The target was a YbaB/EbfC family DNA-binding protein from Clostridia.

Target sequence: MFISMGKLGQQLEELQVDAIKIKVRVVKADSAVELVLNGLQQVQEISFGRGAAALWNKGELAAVIKEAFNEGVLESRRLLRDEVTRKTGITLPHVPGLF

Starting antibody Fv, numbered sequentially along each chain: VH: QVQLQQSGAELARPGASVKLSCKASGYTSTDQRVNWVKQRTGQGLEWIGEISDGFDKVYYNEKFKGKATLTADKSSSTAYMQLSSLTSEDSAVYFCTRGAYESYVYFLPFAYWGQGTLVTVSA VL: QAVVTQESALTTSPGETVTLTCRSSTGAVTTANDVNWVQEKPDHLFTGLIGGTSKRFPGVPARFSGSLIGDKAALTITGAQTEDEAIYFCALNDVRTAVFGGGTKLTVL

Computed backbone of the complex, before any changes:
């Protein structure tokens, strides 16, 4: 099906609303860190589990948090790309840092 | 090999409470996320809730809030579900389940299943 | 809460490819629903097959694959075997909840 520019604009607005509903849960280091992000990569929840104290004592907690966040961002962007394709039929190129 | 061993069958009166257990073995992780599922005879599955004692979190299906209480004992790798104010509607087989991965993206984890615990509430 | 709908029964033959589907009353099924597929064999023998829409759990035969087709989740058995005769449930989640479908009884003749 051919999508007009007007219909594409409407679908993009709907996508932004729908992106907030997408959720990504990332758990790292044996339940030390949990993050929940939405499809716009906004952090919804951060939780520290029992493993976090051990990581803090070893000086490793910040690195684990960084890994969890970066993985969550990558997954959130992948889900957003999939939703764009489903809604519009347009496959976005993978552009590091954007999609 | 992951194994989930559930407690034995329960026979209870209406209005009573029962506490079911689910013990895990074959895992190397100390954190345990356990889901509980209800199956009535000839019917499908209902998700009851999830407990993770590593994050001190419990999530319930709204239908089971007030009916089910999930707890866990990390030292024994055992999860518990207490069912309160029993009625005939609570007669079912109850399963515990656990995931196969503790990956960077947490999946809803119905990988490994216990053998089930039959609960019978006599009228 | 969403209603998750599956075919009540399907029949296939050994060696054939069969596809089971899973639909949500609230809209299209997406990867955000983190679809799981579970097999029930007689006497309440439950085995997880697929999580995260398409990821096979350890030890699950390669003939089982999960995907999205249109607005539905799908479990495909490529080259069905007689031992695949079972009831198959899908489950959809939204981070903090899960809803099971009614199950599909697969007969392999």
């Amino acid at each position: 099906m051919f999508i007009s520019m007007g219909k594409l604009g409407q679908q993009l607005e709907e996508l932004q609303v729908d992106a907030i509903k997408i959720k990504v849960r990332v758990v790292k280091a044996d339940s030390a860190v949990e993050l929940v992000l939405n499809g716009l990569q906004q952090v919804q929840e951060i939780s520290f589990g029992r493993g976090a104290a051990a990581l803090w004592n070893k000086g490793e907690l910040a690195a684990v948090i960084k890994e969890a966040f970066n993985e969550g961002v990558l997954e959130s962007r992948r889900l957003l790309r999939d939703e764009v394709t489903r809604k519009t039929g347009i496959t976005l190129p993978h552009v590091p840092g954007l999609f | 090999q992951v194994q989930l061993q559930q407690s034995g069958a329960e026979l209870a009166r209406p209005g009573a409470s029962v506490k079911l257990s689910c013990k895990a073995s074959g895992y190397t992780s100390t954190d345990q996320r356990v889901n509980w599922v209800k199956q009535r005879t000839g019917q499908g599955l209902e998700w009851i809730g999830e407990i993770s004692d590593g994050f001190d979190k419990v999530y319930y299906n709204e239908k089971f809030k007030g009916k089910a209480t999930l707890t866990a004992d990390k030292s024994s790798s055992t999860a518990y579900m207490q069912l309160s104010s029993l009625t005939s509607e609570d007669s079912a087989v109850y399963f515990c389940t656990r995931g196969a991965y503790e990956s960077y993206v947490y999946f809803l984890p119905f990988a490994y299943w216990g053998q089930g615990t039959l609960v019978t509430v006599s009228a | 809460q969403a209603v998750v709908t599956q075919e009540s029964a399907l029949t296939t033959s050994p060696g054939e490819t069969v596809t089971l589907t899973c639909r949500s009353s609230t809209g299209a099924v997406t990867t955000a629903n983190d679809v799981n597929w579970v097999q029930e064999k007689p006497d309440h023998l439950f085995t997880g097959l697929i999580g995260g829409t398409s990821k096979r759990f350890p030890g699950v035969p390669a003939r089982f694959s999960g995907s999205l087709i249109g607005d539905k989740a799908a479990l495909t058995i490529t080259g069905a075997q007689t031992e695949d005769e079972a009831i198959y449930f899908c489950a959809l989640n939204d981070v903090r909840t899960a809803v099971f479908g009614g199950g599909t009884k697969l007969t392999v003749l």

Every structure and every effect on binding described here was a computational prediction, not a measurement.

Heavy-chain D31N/D56E/S103A, when placed in the starting antibody, shifted predicted binding unfavorably. Originally, D31 had hydrogen-bonded to target S31, D56 had formed a salt bridge with target R50, and S103 had only grazed target V27. The variant could not be placed reliably on the target, so its contacts were unknown. Removing a charge or lengthening an acidic side chain might have disturbed a polar pairing, but no single replacement could be blamed. The starting antibody remained the current lead.

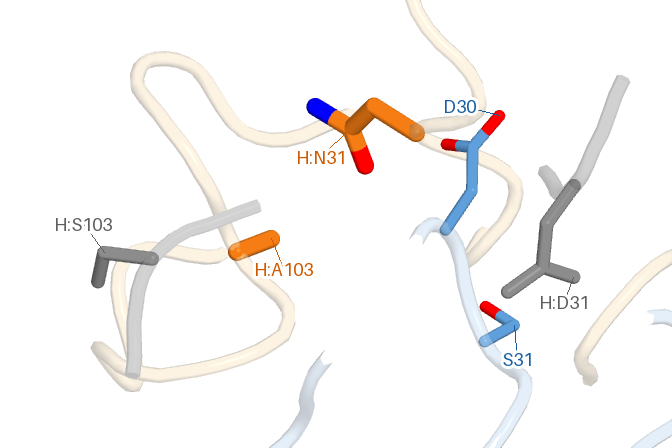
Heavy-chain S103A and D31N laid onto the earlier pose near target D30 and S31, with old side chains in gray, new ones in orange and target residues in blue. Each close-up shows one of several predicted models, with close polar atoms joined by dashes; the discussion ignores those that don't recur across predictions.

In the heavy-chain S29Y design, the antibody's predicted hold on the target was essentially unchanged. Serine had hydrogen-bonded to target D30, whereas tyrosine found no lasting partner. Elsewhere, heavy-chain Y106 lost its backbone bond to target R25, while heavy-chain F107 settled against that residue. The serine's bond seemed dispensable, or its loss was offset, and the replacement was not kept.

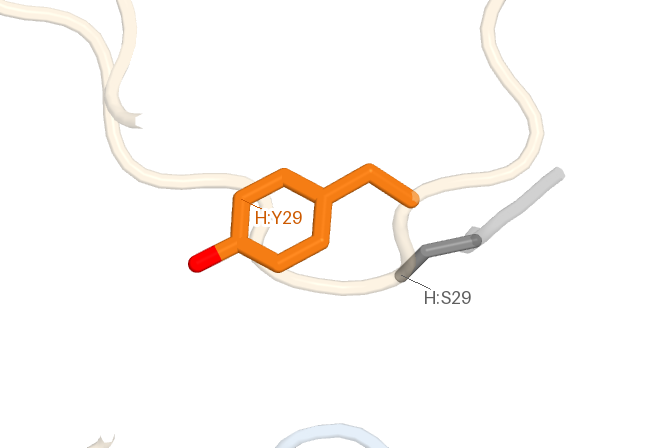
Heavy-chain S29Y, with the old binder laid onto the new pose and no target residue close enough to draw.

In a word, the prediction for heavy-chain G54K was worse. The glycine backbone had hydrogen-bonded to the backbone of target R50, and with lysine no dependable binding arrangement emerged. Glycine allows loop shapes that other residues resist, and lysine would also have brought positive charge near the target arginine. Either could have explained the setback, and G54 stayed.

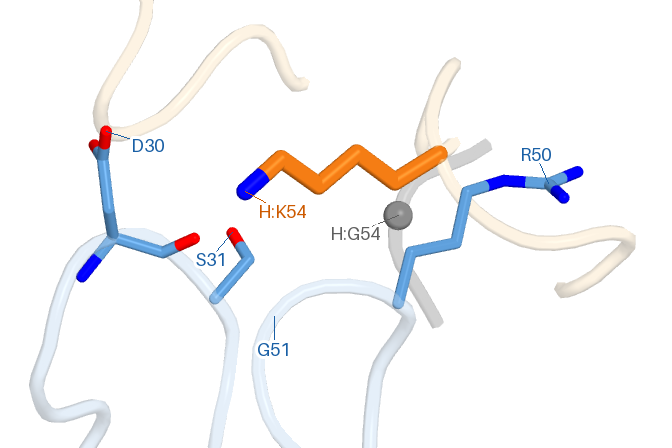
Heavy-chain G54K laid onto the earlier pose, beside target D30, S31, R50 and G51.

Heavy-chain K57L/E102M and light-chain A32Y, introduced together into the current lead, shifted computed binding sharply for the worse. K57 had formed salt bridges with target E34 and E45 and a hydrogen bond with target S47. E102 had sat near the like-charged target D30, and light-chain A32 had brushed target L79. The new complex was too uncertain to interpret. Leucine could not have supplied the lysine's polar interactions, which made it a plausible but unproven culprit. The design was dropped.

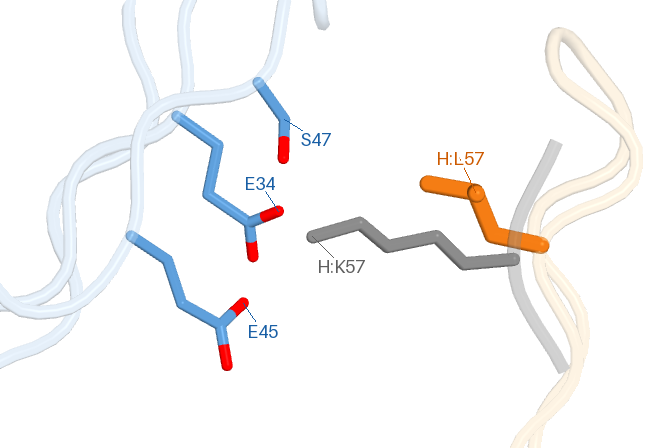
Heavy-chain K57L laid onto the earlier pose, beside target E34, E45 and S47.

In the design combining heavy-chain Y104E/V105I with light-chain D34H, the modelled hold on the target was much stronger. V105 had rested against target E75, and the larger isoleucine also reached target V26. Light-chain D34 had lacked a consistent partner, whereas histidine hydrogen-bonded to the backbone of target K23. E104, however, lost the tyrosine's backbone bond to target V27 and only skimmed that strand. Elsewhere, heavy-chain R33 gained a salt bridge with target E34. Added nonpolar packing and the histidine's bond may have helped, although the credit could not be divided. This design became the current lead.

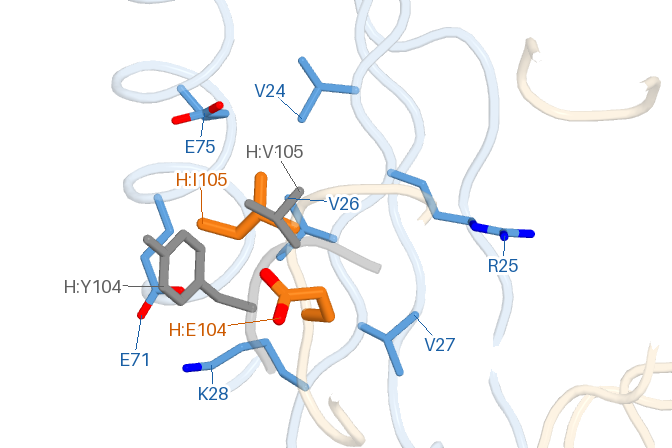
Heavy-chain V105I and Y104E beside target V24 through K28, E71 and E75.

Summed up briefly, heavy-chain F55I was predicted to be far worse. This CDR-H2 phenylalanine had lain across target V27, S31, A32, V33, E34, S47, F48 and G49. Isoleucine reached only E34 and S47 of that patch, and nearby heavy-chain K57 lost its salt bridges to target E34 and E45. Hydrophobicity alone appeared insufficient: the flat ring probably covered the surface and helped position the lysine. F55 was retained.

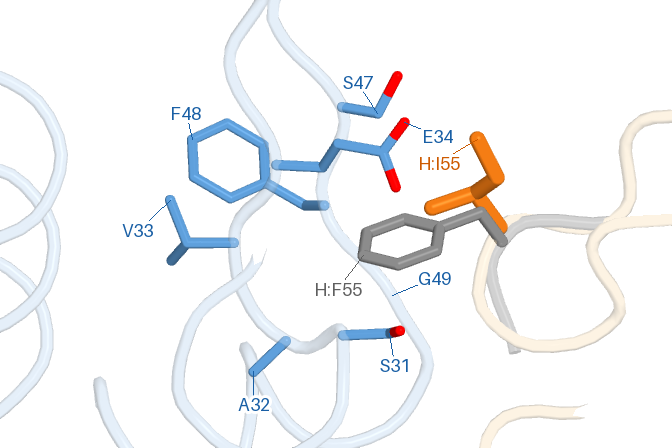
Heavy-chain F55I beside target S31 through E34 and S47 through G49.

Placing heavy-chain Y106R and light-chain T30R/A32D in the current lead caused a large unfavorable shift in predicted binding. Y106 had packed against and hydrogen-bonded to target E75 and R78, while arginine formed a salt bridge with E75 but left R78. In the light chain, position 30 lost target R86 and position 32 lost target K21, and T31 gave up a hydrogen bond to target E83. The new salt bridge apparently could not make up for the losses along these helices, and none of the replacements was kept.

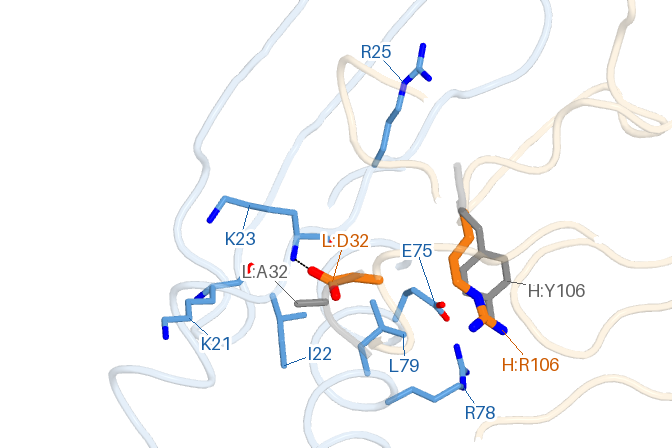
Heavy-chain Y106R and light-chain A32D near target K21, I22, E75 and R78.

With light-chain T31N, the computed hold on the target stayed about the same. Threonine had leaned on target D82 and E83 and hydrogen-bonded to E83, whereas asparagine bonded to D82 instead. Other contacts were traded too, with heavy-chain I105 reaching target E71 and heavy-chain R33 losing its bridge to target E34. Either small polar residue seemed acceptable beside this acidic stretch of helix, and the current lead kept threonine.

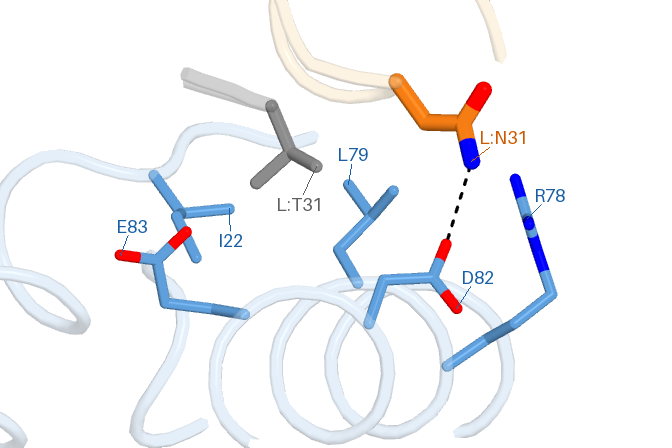
Light-chain T31N near target I22, R78, L79, D82 and E83.

The short verdict on heavy-chain F55D was far worse predicted binding. Where phenylalanine had covered a broad patch, the aspartate design yielded no trustworthy placement. Aspartate removed the ring and would have put negative charge near target E34. Since uncharged isoleucine had also fared badly, loss of the aromatic surface was the simplest shared explanation. F55 again stayed.

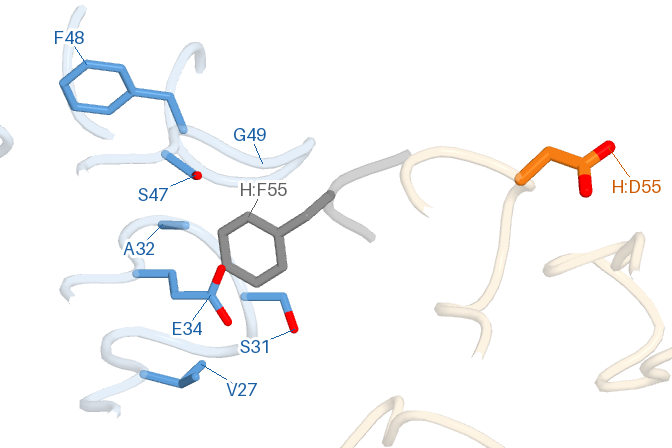
Heavy-chain F55D laid onto the earlier pose, near target V27, E34, S47 and F48.

Heavy-chain E104G, when placed in the current lead, shifted predicted binding favorably. Glutamate had made only glancing contact with target R25, V26 and V27, while glycine restored the backbone hydrogen bond to V27. Light-chain V95 also engaged target R25, although heavy-chain D53 and Y106 lost hydrogen bonds to target R50 and E75, respectively. Shedding a little-used charged side chain probably let CDR-H3 settle against the strand. The original tyrosine had made the same backbone bond, so that geometry was not unique to glycine. The replacement was carried forward.

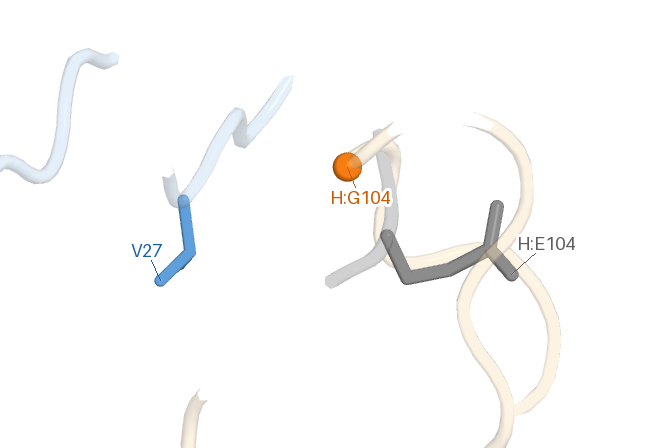
Heavy-chain E104G beside target V27.

In the heavy-chain D31V design, the expected hold on the target was much weaker. Aspartate had only lightly touched target V27 and S31 in the current lead, whereas valine packed against target D30 and S31. Heavy-chain S29, S103 and I105 also gained contacts, so the contacts did not explain the decline. A branched nonpolar side chain may have suited this polar target loop poorly. The design was set aside.

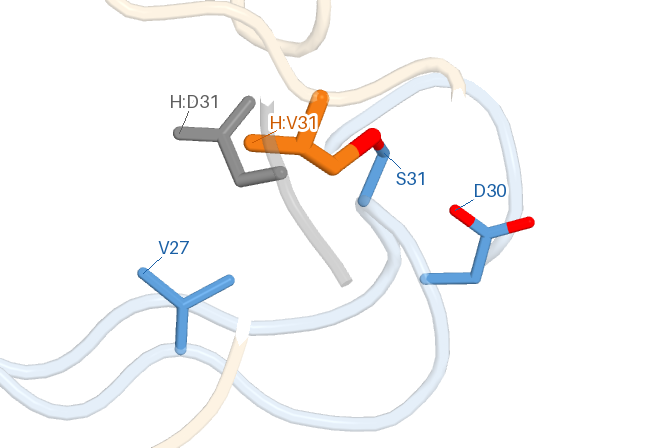
Heavy-chain D31V beside target V27, D30 and S31.

In a word, heavy-chain Y106R on its own was predicted to be neutral. In the current lead, Y106 now lay against target R25 and shared a backbone hydrogen bond with it. Arginine preserved these interactions and also reached target V27, without a clear benefit, and was not adopted. This cast suspicion on the light-chain replacements that had accompanied it earlier, though the surrounding loop had changed since then.

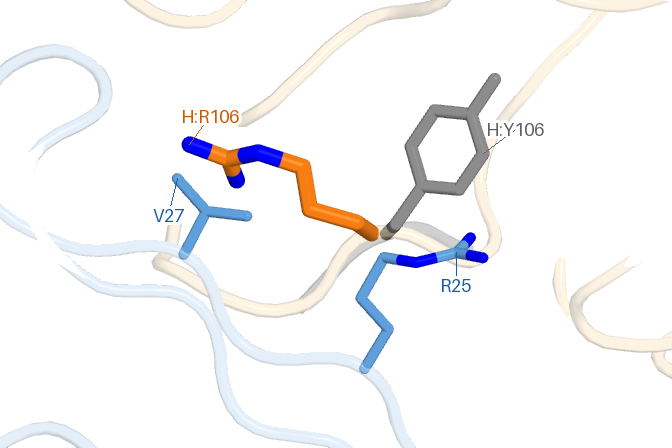
Heavy-chain Y106R beside target R25 and V27.

Introducing heavy-chain D31S into the current lead moved modelled binding in an unfavorable direction. Serine hydrogen-bonded to target S31, which aspartate had merely brushed, and heavy-chain S29, S103 and I105 gained the same contacts as in the valine design. Again, added contacts failed to account for the result. Every design that removed D31 had lost ground, suggesting that its charge or its influence on loop shape mattered. Aspartate was retained.

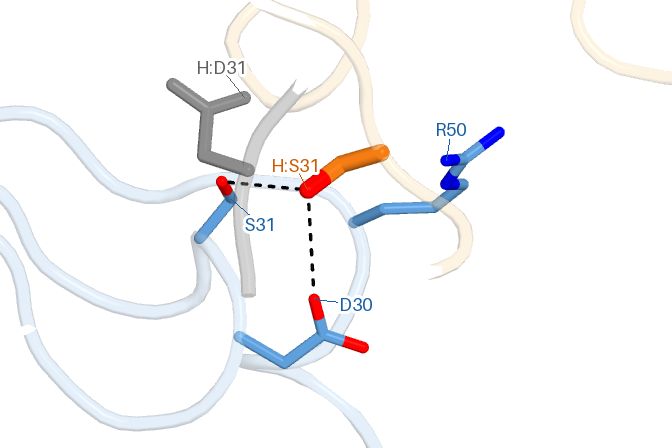
Heavy-chain D31S near target D30, S31 and R50, with the old binder laid onto the new pose.

With light-chain T30L, the antibody's predicted grip was far weaker. Threonine had nestled against target R86, but leucine scarcely reached target E83 or R86, and neighboring light-chain T31 lost its packing against E83. The bulkier residue may have nudged CDR-L1 away from the helix, which would also fit the loss of R86 contact in the earlier design containing T30R. The current lead was left as it was.

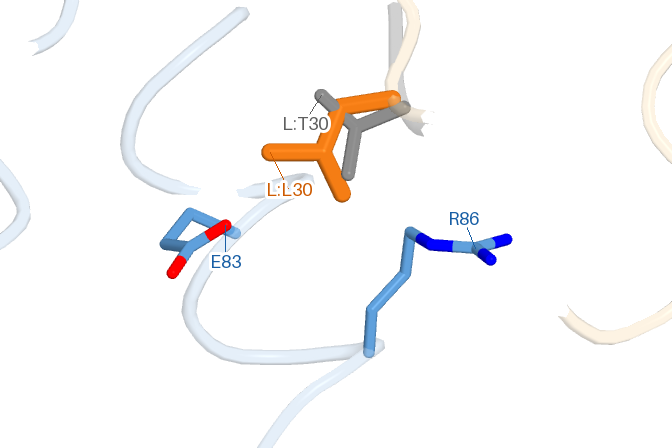
Light-chain T30L near target E83 and R86, with the old binder laid onto the new pose.

The one-word summary of the prediction for heavy-chain Y106Q was better. Glutamine kept the tyrosine's backbone bond and packing with target R25 and added packing against target V27. Arginine had done likewise without improvement, so glutamine's advantage may have been reaching V27 without putting positive charge beside R25. Heavy-chain S29, S103 and I105 gained contacts with target D30, V27 and E71, respectively, but those gains had also appeared in unsuccessful designs. This design became the current lead.

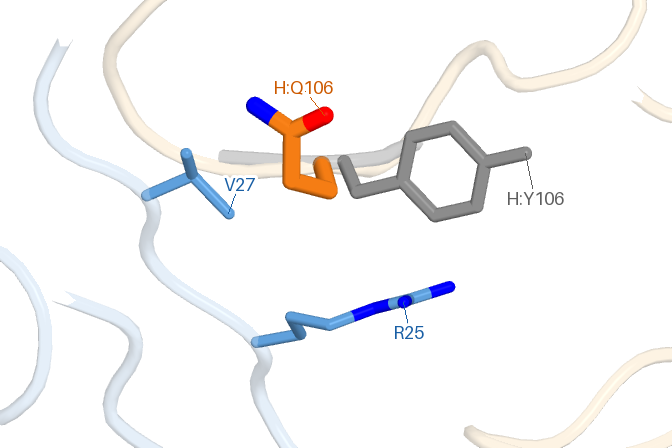
Heavy-chain Y106Q beside target R25 and V27.

Heavy-chain I105L, when placed in the current lead, left computed binding about where it was. Isoleucine had spanned target V24 and V26 on the strand and E71 and E75 on the helix. Leucine kept only the helix contacts, while heavy-chain S103 gained packing against target A29. The site seemed to tolerate a differently branched aliphatic residue of the same size, and isoleucine stayed.

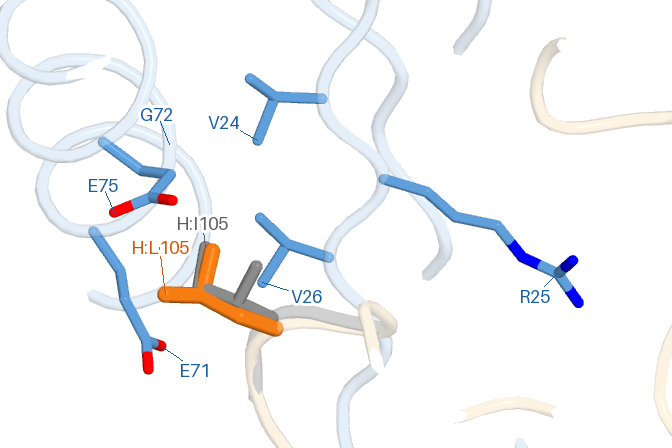
Heavy-chain I105L among target V24, V26, E71 and E75.

In the design with heavy-chain I105W and light-chain V29E/T30H, the predicted hold was much weaker. Tryptophan still lay against target V26, E71 and E75 and made a backbone bond to target V27, but it lost target V24. Light-chain V29 had grazed target R86 and T30 had packed against it, yet neither new residue maintained a target contact. Heavy-chain D31 and S103 also lost hydrogen bonds. Crowding in CDR-H3, disengagement of CDR-L1 or both could have been responsible, and the design was discarded.

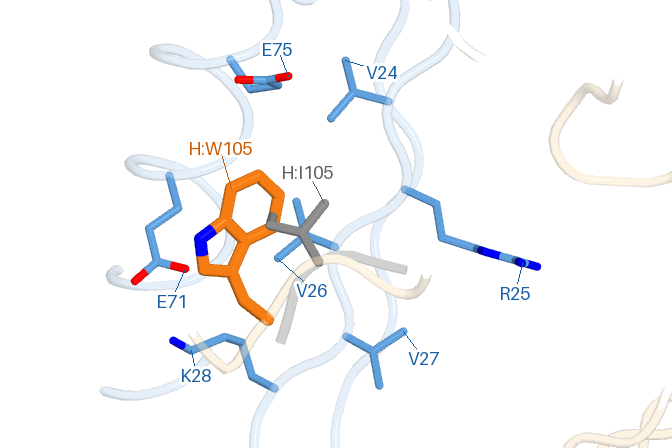
Heavy-chain I105W near target V24 through K28, E71 and E75, with the old binder laid onto the new pose.

Put in a word, the computed effect of heavy-chain T28S was neutral. Neither threonine nor serine at this CDR-H1 position contacted the target consistently, so removing a methyl group presumably changed little at the interface. The replacement was not kept.

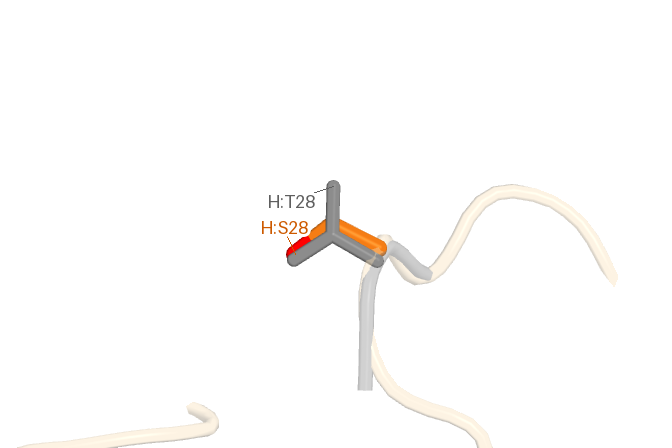
Heavy-chain T28S, with no target residue close enough to draw.

The best design overall carried heavy-chain Y104G/V105I/Y106Q and light-chain D34H relative to the start. It was predicted to bind far better than the starting antibody, and its interface was modelled with confidence.

Final sequence: VH: QVQLQQSGAELARPGASVKLSCKASGYTSTDQRVNWVKQRTGQGLEWIGEISDGFDKVYYNEKFKGKATLTADKSSSTAYMQLSSLTSEDSAVYFCTRGAYESGIQFLPFAYWGQGTLVTVSA VL: QAVVTQESALTTSPGETVTLTCRSSTGAVTTANHVNWVQEKPDHLFTGLIGGTSKRFPGVPARFSGSLIGDKAALTITGAQTEDEAIYFCALNDVRTAVFGGGTKLTVL

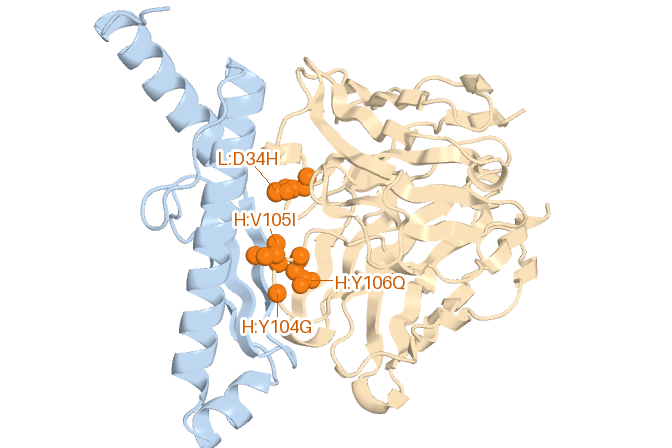
The whole final complex, with the target in pale blue, the binder in pale orange and side chains that differ from the start as orange spheres.

Taken together, the predictions favored a binder whose CDR-H3 paired backbone to backbone with the target strand at R25 and V27. In the heavy chain, that meant glycine rather than glutamate at 104, a medium-sized aliphatic residue at 105 beside target E71 and E75, and uncharged glutamine at 106. They also favored keeping heavy-chain G54 against target R50, aromatic F55 across the patch around target E34 and S47, and acidic D31 beside target S31. Heavy-chain K57 supplied a positive charge for target E34 and E45, and light-chain H34 bonded to the backbone of target K23, although neither position was tested alone. Along the target helix bearing D82, E83 and R86, small polar residues at light-chain 30 and 31 fared best.

The predictions argued against removing the ring at heavy-chain 55, putting lysine at heavy-chain 54, exchanging heavy-chain D31 for a neutral residue, or enlarging light-chain T30. Tryptophan at heavy-chain 105 was suspect, though only on the evidence of a combined design. Extra contacts alone were a poor guide, and the favored designs preserved the aromatic patch and its neighboring salt bridges while fitting CDR-H3 closely to the target's strand.